Side-chain swaps in a minibinder against a DUF559 domain-containing protein

A tyrosine projects from a helix of the target, a DUF559 domain-containing protein from Bacillota, offering an 85-residue minibinder both a ring to pack against and a hydroxyl for hydrogen bonding. All structures and outcomes described here are computed predictions, untested by experiment.

Target sequence: MTKEERHLWYDFLRNYPYRFRRQEIIGGFIADFYCDKAKLIVELDGSQHYEQSSQKSDFLRTAYFESLNIKVIRFSNLDVLNSFEGVCQAIHLAVEYTLQAHRVPAHL

Starting binder sequence: MSYLEKARKALKNLFNLLQSGDPKIDFSSKEFKEAAEEIAKEIGSNKDLKLFAKQLEILAKIALPEDAKFFREMAKALKEIIKKQ

Predicted complex (target, then binder):
């Protein structure tokens, strides 16, 4: 795990009321952080050596997760470093949206 | 009241509008603009309103298509409110 991934995990996600798992394997891809209840992956962008190859890989990976109704939200390492509270709040709002959007009224 | 509590309340109000709204929302309507003004009042400061608008744009990337359009248009309306201040 990168420094930024450790920061996000230990300072926010590990105590989050809805369980996130680290380095979750989903269909041969590794998700940085995954919440099964919300069907939400949180990814931190790192630097990569093969920029064109990594763009194609990101597209295929996202298309695969979309086929499973899993949403991916991405932040840069700079977002975590410079706007950590904003990142945490965006994740929380995204979880709330996904849980609310899937709700069905209890009665008619 | 903390920013997160205000943002959660604002998002819940926006989601209620989406669930109760006409299938074809008029983003130029007085009603839509009034909803944006109410969100701005609830959030309070321009700093926090800039943050909330950015967070709506992030939500739009994962939302269902109709919700995504609503979130993008709301973020745009909030930015216009900030510019007028």
């Amino acid at each position: 795990m990168t420094k930024e991934e450790r920061h996000l995990w230990y300072d926010f996600l590990r105590n989050y009321p809805y369980r996130f798992r680290r380095q979750e394997i989903i269909g041969g891809f590794i998700a940085d952080f995954y919440c099964d209840k919300a069907k939400l992956i949180v990814e931190l962008d790192g630097s990569q050596h093969y920029e064109q190859s990594s763009q194609k890989s990101d597209f295929l990976r996202t298309a695969y997760f979309e086929s499973l109704n899993i949403k991916v939200i991405r932040f840069s390492n700079l977002d975590v470093l410079n706007s950590f509270e904003g990142v945490c709040q965006a994740i929380h709002l995204a979880v709330e949206y996904t849980l609310q959007a899937h709700r069905v009224p209890a009665h008619l | 009241m903390s920013y997160l509590e205000k943002a959660r309340k604002a998002l819940k109000n926006l989601f209620n509008l989406l669930q109760s709204g006409d299938p074809k929302i008029d983003f130029s309507s007085k009603e839509f603009k009034e909803a944006a003004e109410e969100i701005a009042k609830e959030i309070g400061s321009n700093k926090d309103l800039k943050l909330f608008a950015k967070q709506l744009e992030i939500l739009a990337k994962i939302a269902l298509p109709e919700d995504a359009k609503f979130f993008r248009e709301m973020a745009k309306a909030l930015k216009e409110i900030i510019k007028k201040q």

This tyrosine, target Y97, is surrounded by binder F15 on helix 1, A63 and L64 in a loop, and D67 and F71 on helix 4. Binder helices 1 and 3 cover more of the same target helix, including Q89 and L93, and helix 3 also reaches I73 on a target strand. Each design is made from the running best, initially the starting binder, and swaps always refer to binder residues.

L11F + A63L greatly reduces predicted binding. On helix 1, F11 keeps the leucine's contact with target L93 and adds Q89, while L63 in the loop still meets target Y97. The binder shifts, gaining a salt bridge from its K54 to target D79 but losing packing at its own Y3, A7 and R8. The added bulk may unseat helix 1.

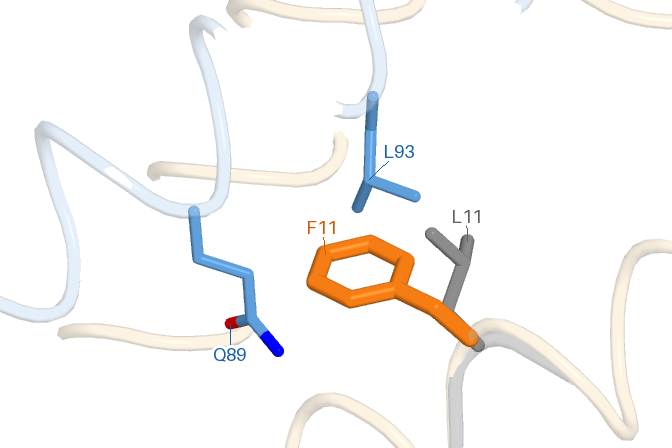
L11F beside target Q89 and L93, with the old binder overlaid on the new pose, the old side chain gray, the new one orange and target residues blue. These views use one predicted model apiece and draw its polar contacts as dashes; the text follows the consensus of the predictions, so the two can differ.

Y3I + Q19T, both on helix 1, is expected to be a weaker binder. Y3 lies against target Q89, whereas the smaller I3 meets target C88; position 19 makes no lasting contact in either form. The binder moves, and its A7 and F15 leave target L93 and A101, respectively. Its tyrosine ring may help set the position of helix 1.

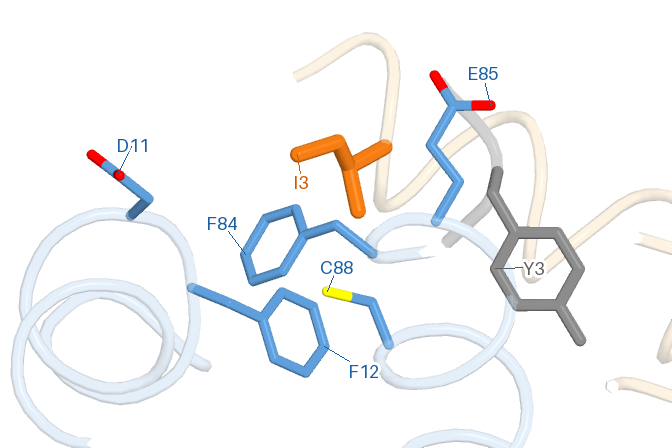
Y3I with target F12, F84, E85 and C88, the old binder overlaid on the new pose.

With Q19K + I39V, predicted binding is improved, and this design becomes the running best. Neither position 19 on helix 1 nor position 39 on helix 2 has a steady contact with the target, before or after. The contacts do not explain the gain, and both swaps are carried forward without either being singled out.

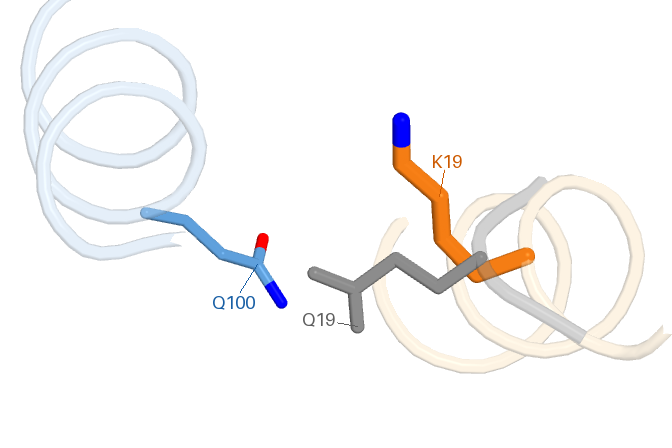
Q19K shown with target Q100.

L4F + F71S is expected to be a much weaker binder. On helix 1, L4 touches target Q89 and H92, but F4 retains only Q89. On helix 4, the small polar S71 gives up the phenylalanine's contact with target Y97. Binder R8 also loses its packing against target H92 and E96, and new contacts from helix 3 apparently fail to compensate.

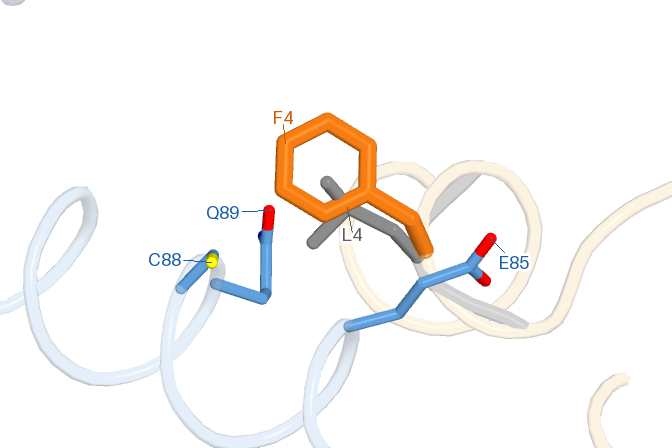
L4F with target E85, C88 and Q89, the old binder overlaid on the new pose.

A63I + F71Y sharply reduces predicted binding. Both original residues rest against target Y97, but the variant cannot be placed reliably, so its contacts are unknown. A branched side chain in the loop and an extra hydroxyl on helix 4 may crowd the space around the target's ring.

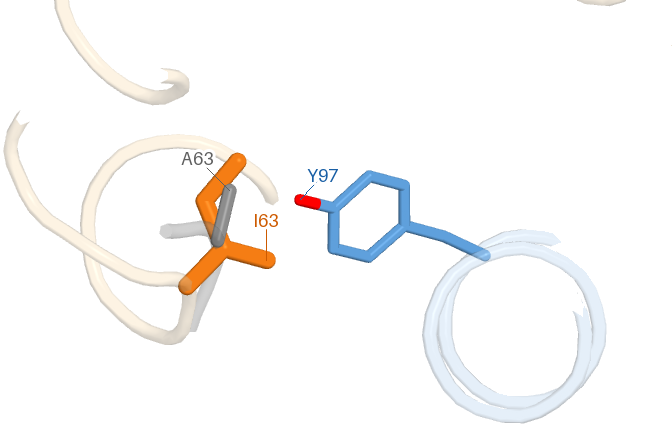
A63I beside target Y97, with the variant overlaid on the earlier pose.

For A63I + F71L, predicted binding is also far below that of the running best. Leucine replaces the aromatic ring that met target Y97, and again no dependable pose emerges. The shared A63I is a plausible cause, but position 71 changes in both designs, so the effects cannot be separated.

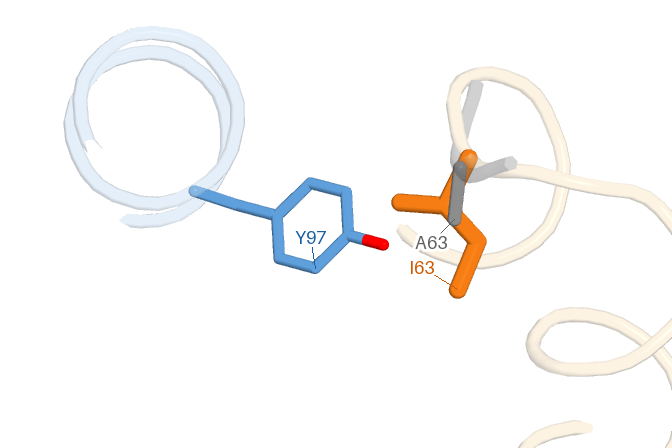
A63I shown with target Y97.

L4M + L64A reduces predicted binding. The flexible M4 preserves contact with target Q89 and H92 and also reaches L93. A64 keeps the hydrogen bond to target Y97, which comes from the loop backbone. Elsewhere, binder Q55 loses its hydrogen bond to the backbone of target G86, which may matter more than the added packing.

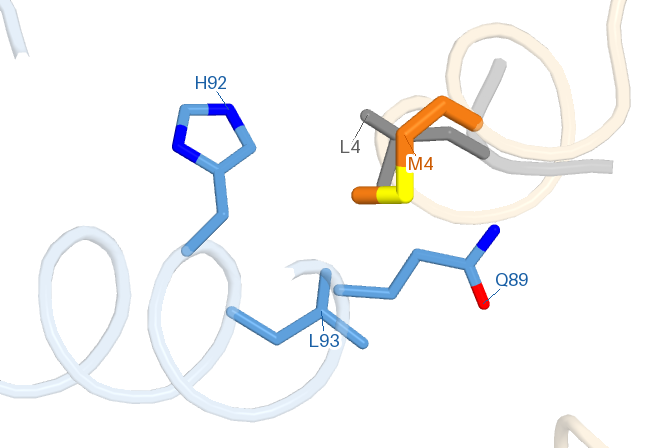
L4M beside target Q89, H92 and L93.

A much weaker binder is expected from L4T + L64Q. T4 gains a hydrogen bond to target Q89 but no longer reaches H92, and binder R8 stops packing against target E96. Q64 retains the backbone bond to target Y97. A short polar residue at position 4 may be a poor substitute for leucine's nonpolar surface.

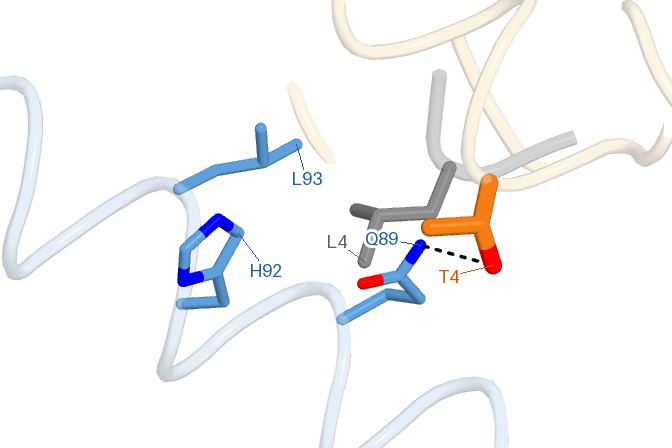
L4T with target Q89, H92 and L93.

L64F + D67G leaves predicted binding greatly reduced. In the running best, both the L64 backbone and D67 on helix 4 hydrogen-bond to target Y97; the variant has no trustworthy placement. Glycine removes the carboxylate and tends to loosen helices, which could disorder this region, although the larger F64 may contribute.

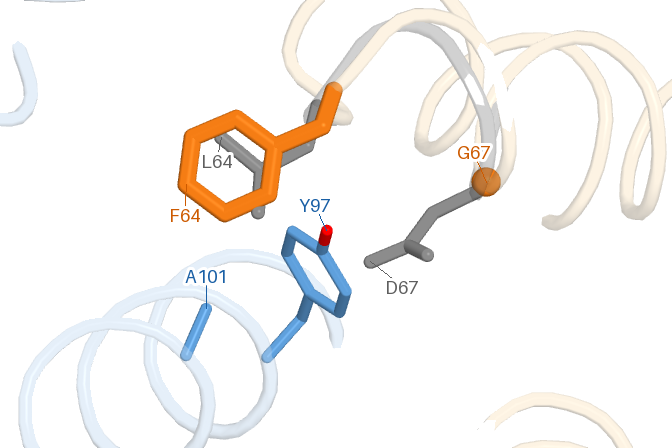
L64F + D67G with target Y97 and A101, the variant overlaid on the earlier pose.

R8P + F15R, both on helix 1, is expected to bind far more weakly. R15 keeps the phenylalanine's packing against target Y97 and Q100 and adds hydrogen bonds to the Y97 backbone and to Q100. P8, however, touches target Q89 and L93 instead of H92 and E96, and the salt bridge to E96 disappears. Proline also lacks the amide hydrogen a regular helix needs and may distort helix 1.

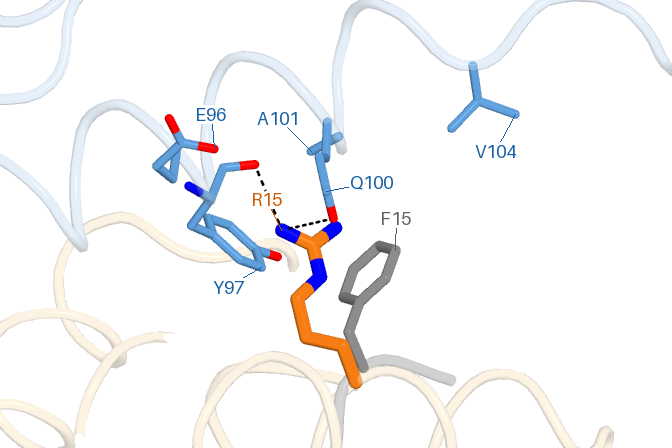
F15R with target E96, Y97, Q100, A101 and V104.

With L59Y + F71V, predicted binding falls steeply. L59 on helix 3 had fitted against target A94 and Y97, and F71 against that same tyrosine. The new pose is too uncertain to interpret. Tyrosine may be too large or polar for position 59, and valine too short to replace the ring at 71.

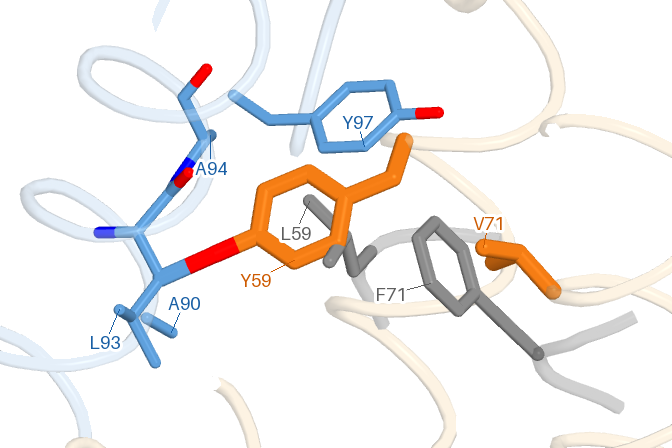
L59Y + F71V beside target A90, L93, A94 and Y97.

L4H + F71M strongly reduces predicted binding. Like threonine, H4 hydrogen-bonds to target Q89 while giving up H92. M71 still touches target Y97, though without an aromatic ring. Either loss could be responsible, and a polar bond from position 4 again appears insufficient to rescue the design.

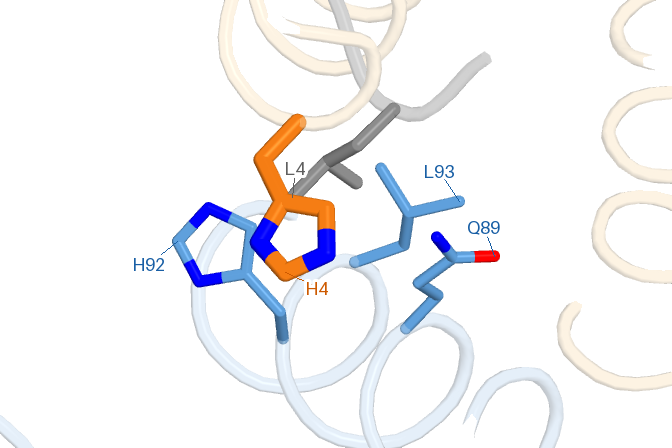
L4H beside target Q89, H92 and L93.

L11N + Q55L is expected to be a far weaker binder. N11 adds contact with target H92 but sets a polar amide against the nonpolar L93. On helix 3, L55 touches target Q89, A90 and L93 but cannot make the glutamine's hydrogen bonds to Q89 and the G86 backbone. The binder shifts, its Y3 and L4 leaving target Q89 as Y3 moves to target F12, F84 and E85. Both swaps plausibly mismatch the polarity of their surroundings.

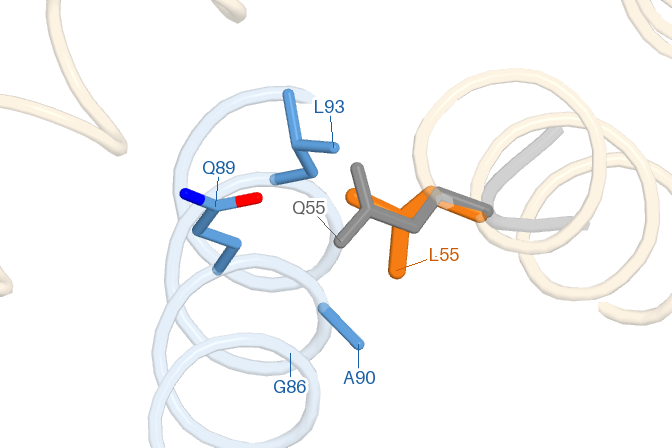
Q55L with target G86, Q89, A90 and L93.

After Y3V + L11I, predicted binding is much reduced. V3 only grazes target E85 and Q89, where the tyrosine had rested on Q89, while I11 stays on target L93. Binder R8 loses its contacts with target H92 and E96, including the salt bridge. Both new residues branch close to the backbone, which may unsettle helix 1.

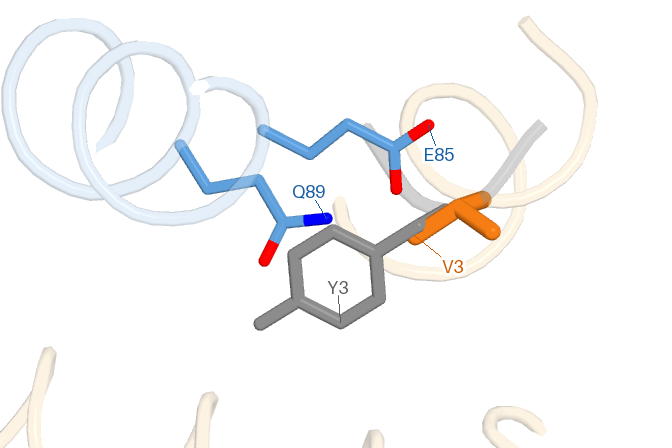
Y3V with target E85 and Q89, the old binder overlaid on the new pose.

R8Y + L11V brings a large reduction in predicted binding. Y8 covers target H92 and E96 as arginine did, but has no positive charge for the salt bridge. V11 still meets target L93 with a smaller side chain. Because the packing partners survive, the lost charge pair is a likely cause, though a looser fit at 11 is also possible.

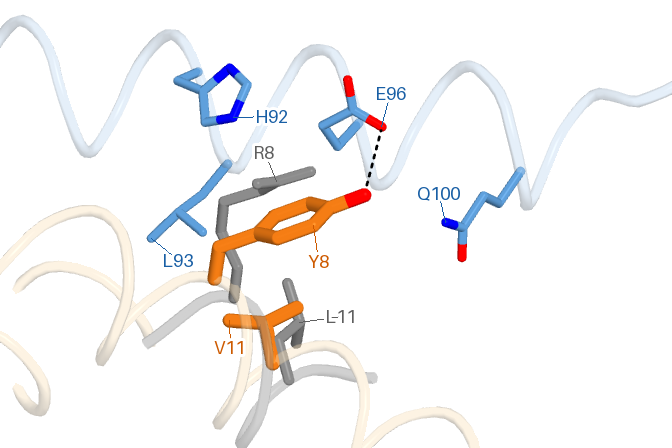
R8Y + L11V beside target H92, L93, E96 and Q100.

L4Y + L59E is predicted to be a much weaker binder. The leucines had covered target Q89 and H92 from position 4 and target A94 and Y97 from position 59, and the variant finds no reliable pose. Burying a glutamate's charge against that largely nonpolar patch is probably costly, and the ring at 4 may also fit poorly.

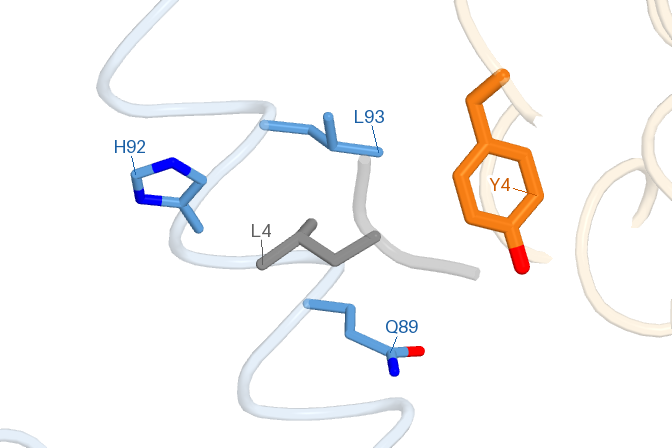
L4Y with target Q89, H92 and L93, the variant overlaid on the earlier pose.

R8M + Q55I greatly reduces predicted binding. The uncharged M8 leaves target H92 and E96 for L93, forfeiting the salt bridge. I55 touches target A90 and loses the hydrogen bonds to G86 and Q89. Binder K54 gains a salt bridge to target D79, but this apparently cannot replace the original polar anchors.

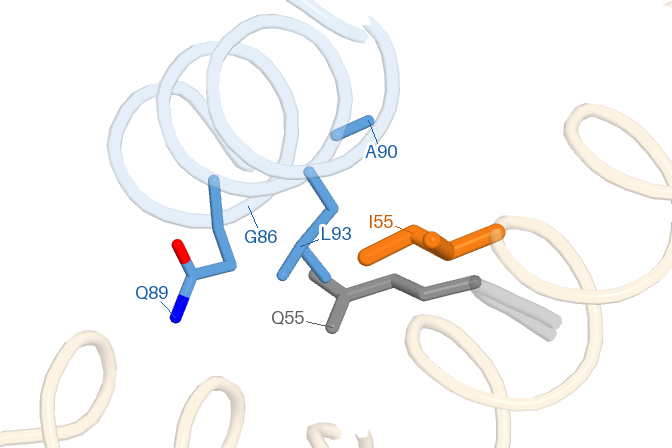
Q55I beside target G86, Q89, A90 and L93.

With Q55N + L64I, a far weaker binder is expected. N55 keeps an amide and lies against target A90 and L93, yet makes neither hydrogen bond to G86 or Q89, probably because it is one carbon shorter. In the loop, I64 only brushes target Y97 and loses the backbone bond. Even conservative swaps seem able to upset hydrogen-bond geometry.

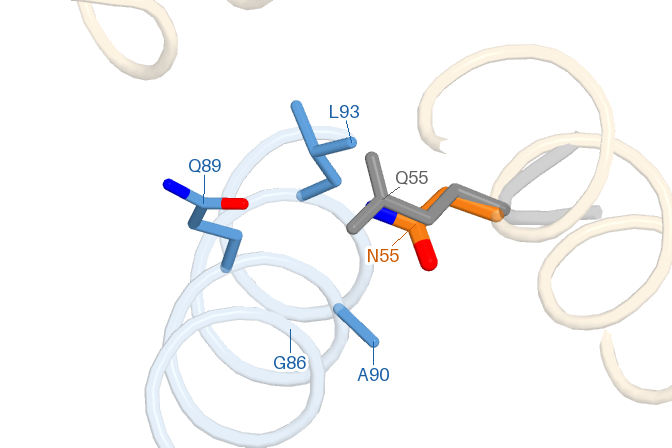
Q55N with target G86, Q89, A90 and L93.

F15I + L51H improves predicted binding and becomes the running best. On helix 1, I15 maintains the packing against target Y97 and Q100, so those contacts do not require a ring. On helix 3, L51 had hardly reached target Q89, whereas H51 hydrogen-bonds to it. Binder R8 loses contact with target H92 but keeps its salt bridge. The new hydrogen bond is a plausible source of the gain, although neither swap is tested alone.

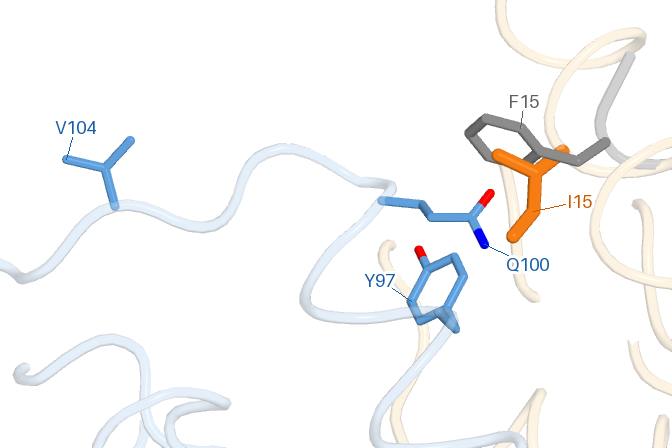
F15I beside target Y97, Q100 and V104.

The best design overall carries F15I + Q19K + I39V + L51H and is expected to be a much stronger binder than the starting sequence.

Final binder sequence: MSYLEKARKALKNLINLLKSGDPKIDFSSKEFKEAAEEVAKEIGSNKDLKHFAKQLEILAKIALPEDAKFFREMAKALKEIIKKQ

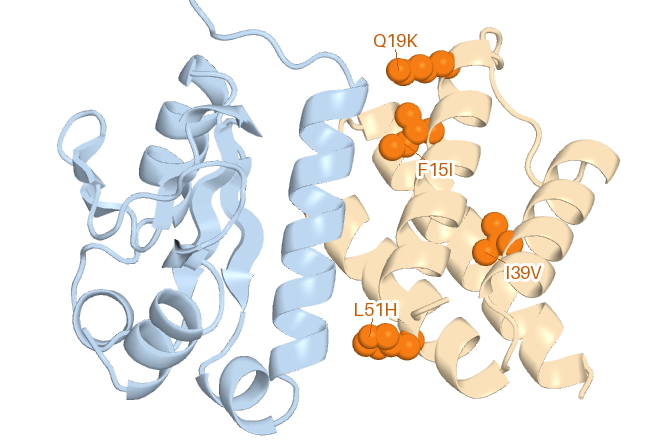
The final complex, with the target pale blue, the binder pale orange and side chains that differ from the start as orange spheres.

The predictions favor a binder that fits closely around target Y97, although paired swaps make each position's preference an inference. On the binder, this means a small A63, nonpolar L59 and aromatic F71, with hydrogen bonds from D67 and the L64 backbone, and isoleucine or phenylalanine at 15. Further along the site, binder Y3 and L4 cover target Q89, with L4 also reaching target H92, and binder L11 covers target L93. Binder I58 and I62, never swapped, extend the nonpolar surface to target I73.

The favored polar contacts are a salt bridge from binder R8 to target E96, hydrogen bonds from binder Q55 to target Q89 and the G86 backbone, and a hydrogen bond from binder H51 to target Q89. The predictions disfavor designs that enlarge binder position 63, put polar groups at 4, 11 or 59, remove the charge at 8 or 67, shorten Q55 or make it nonpolar, or replace the aromatic residues at 3 and 71.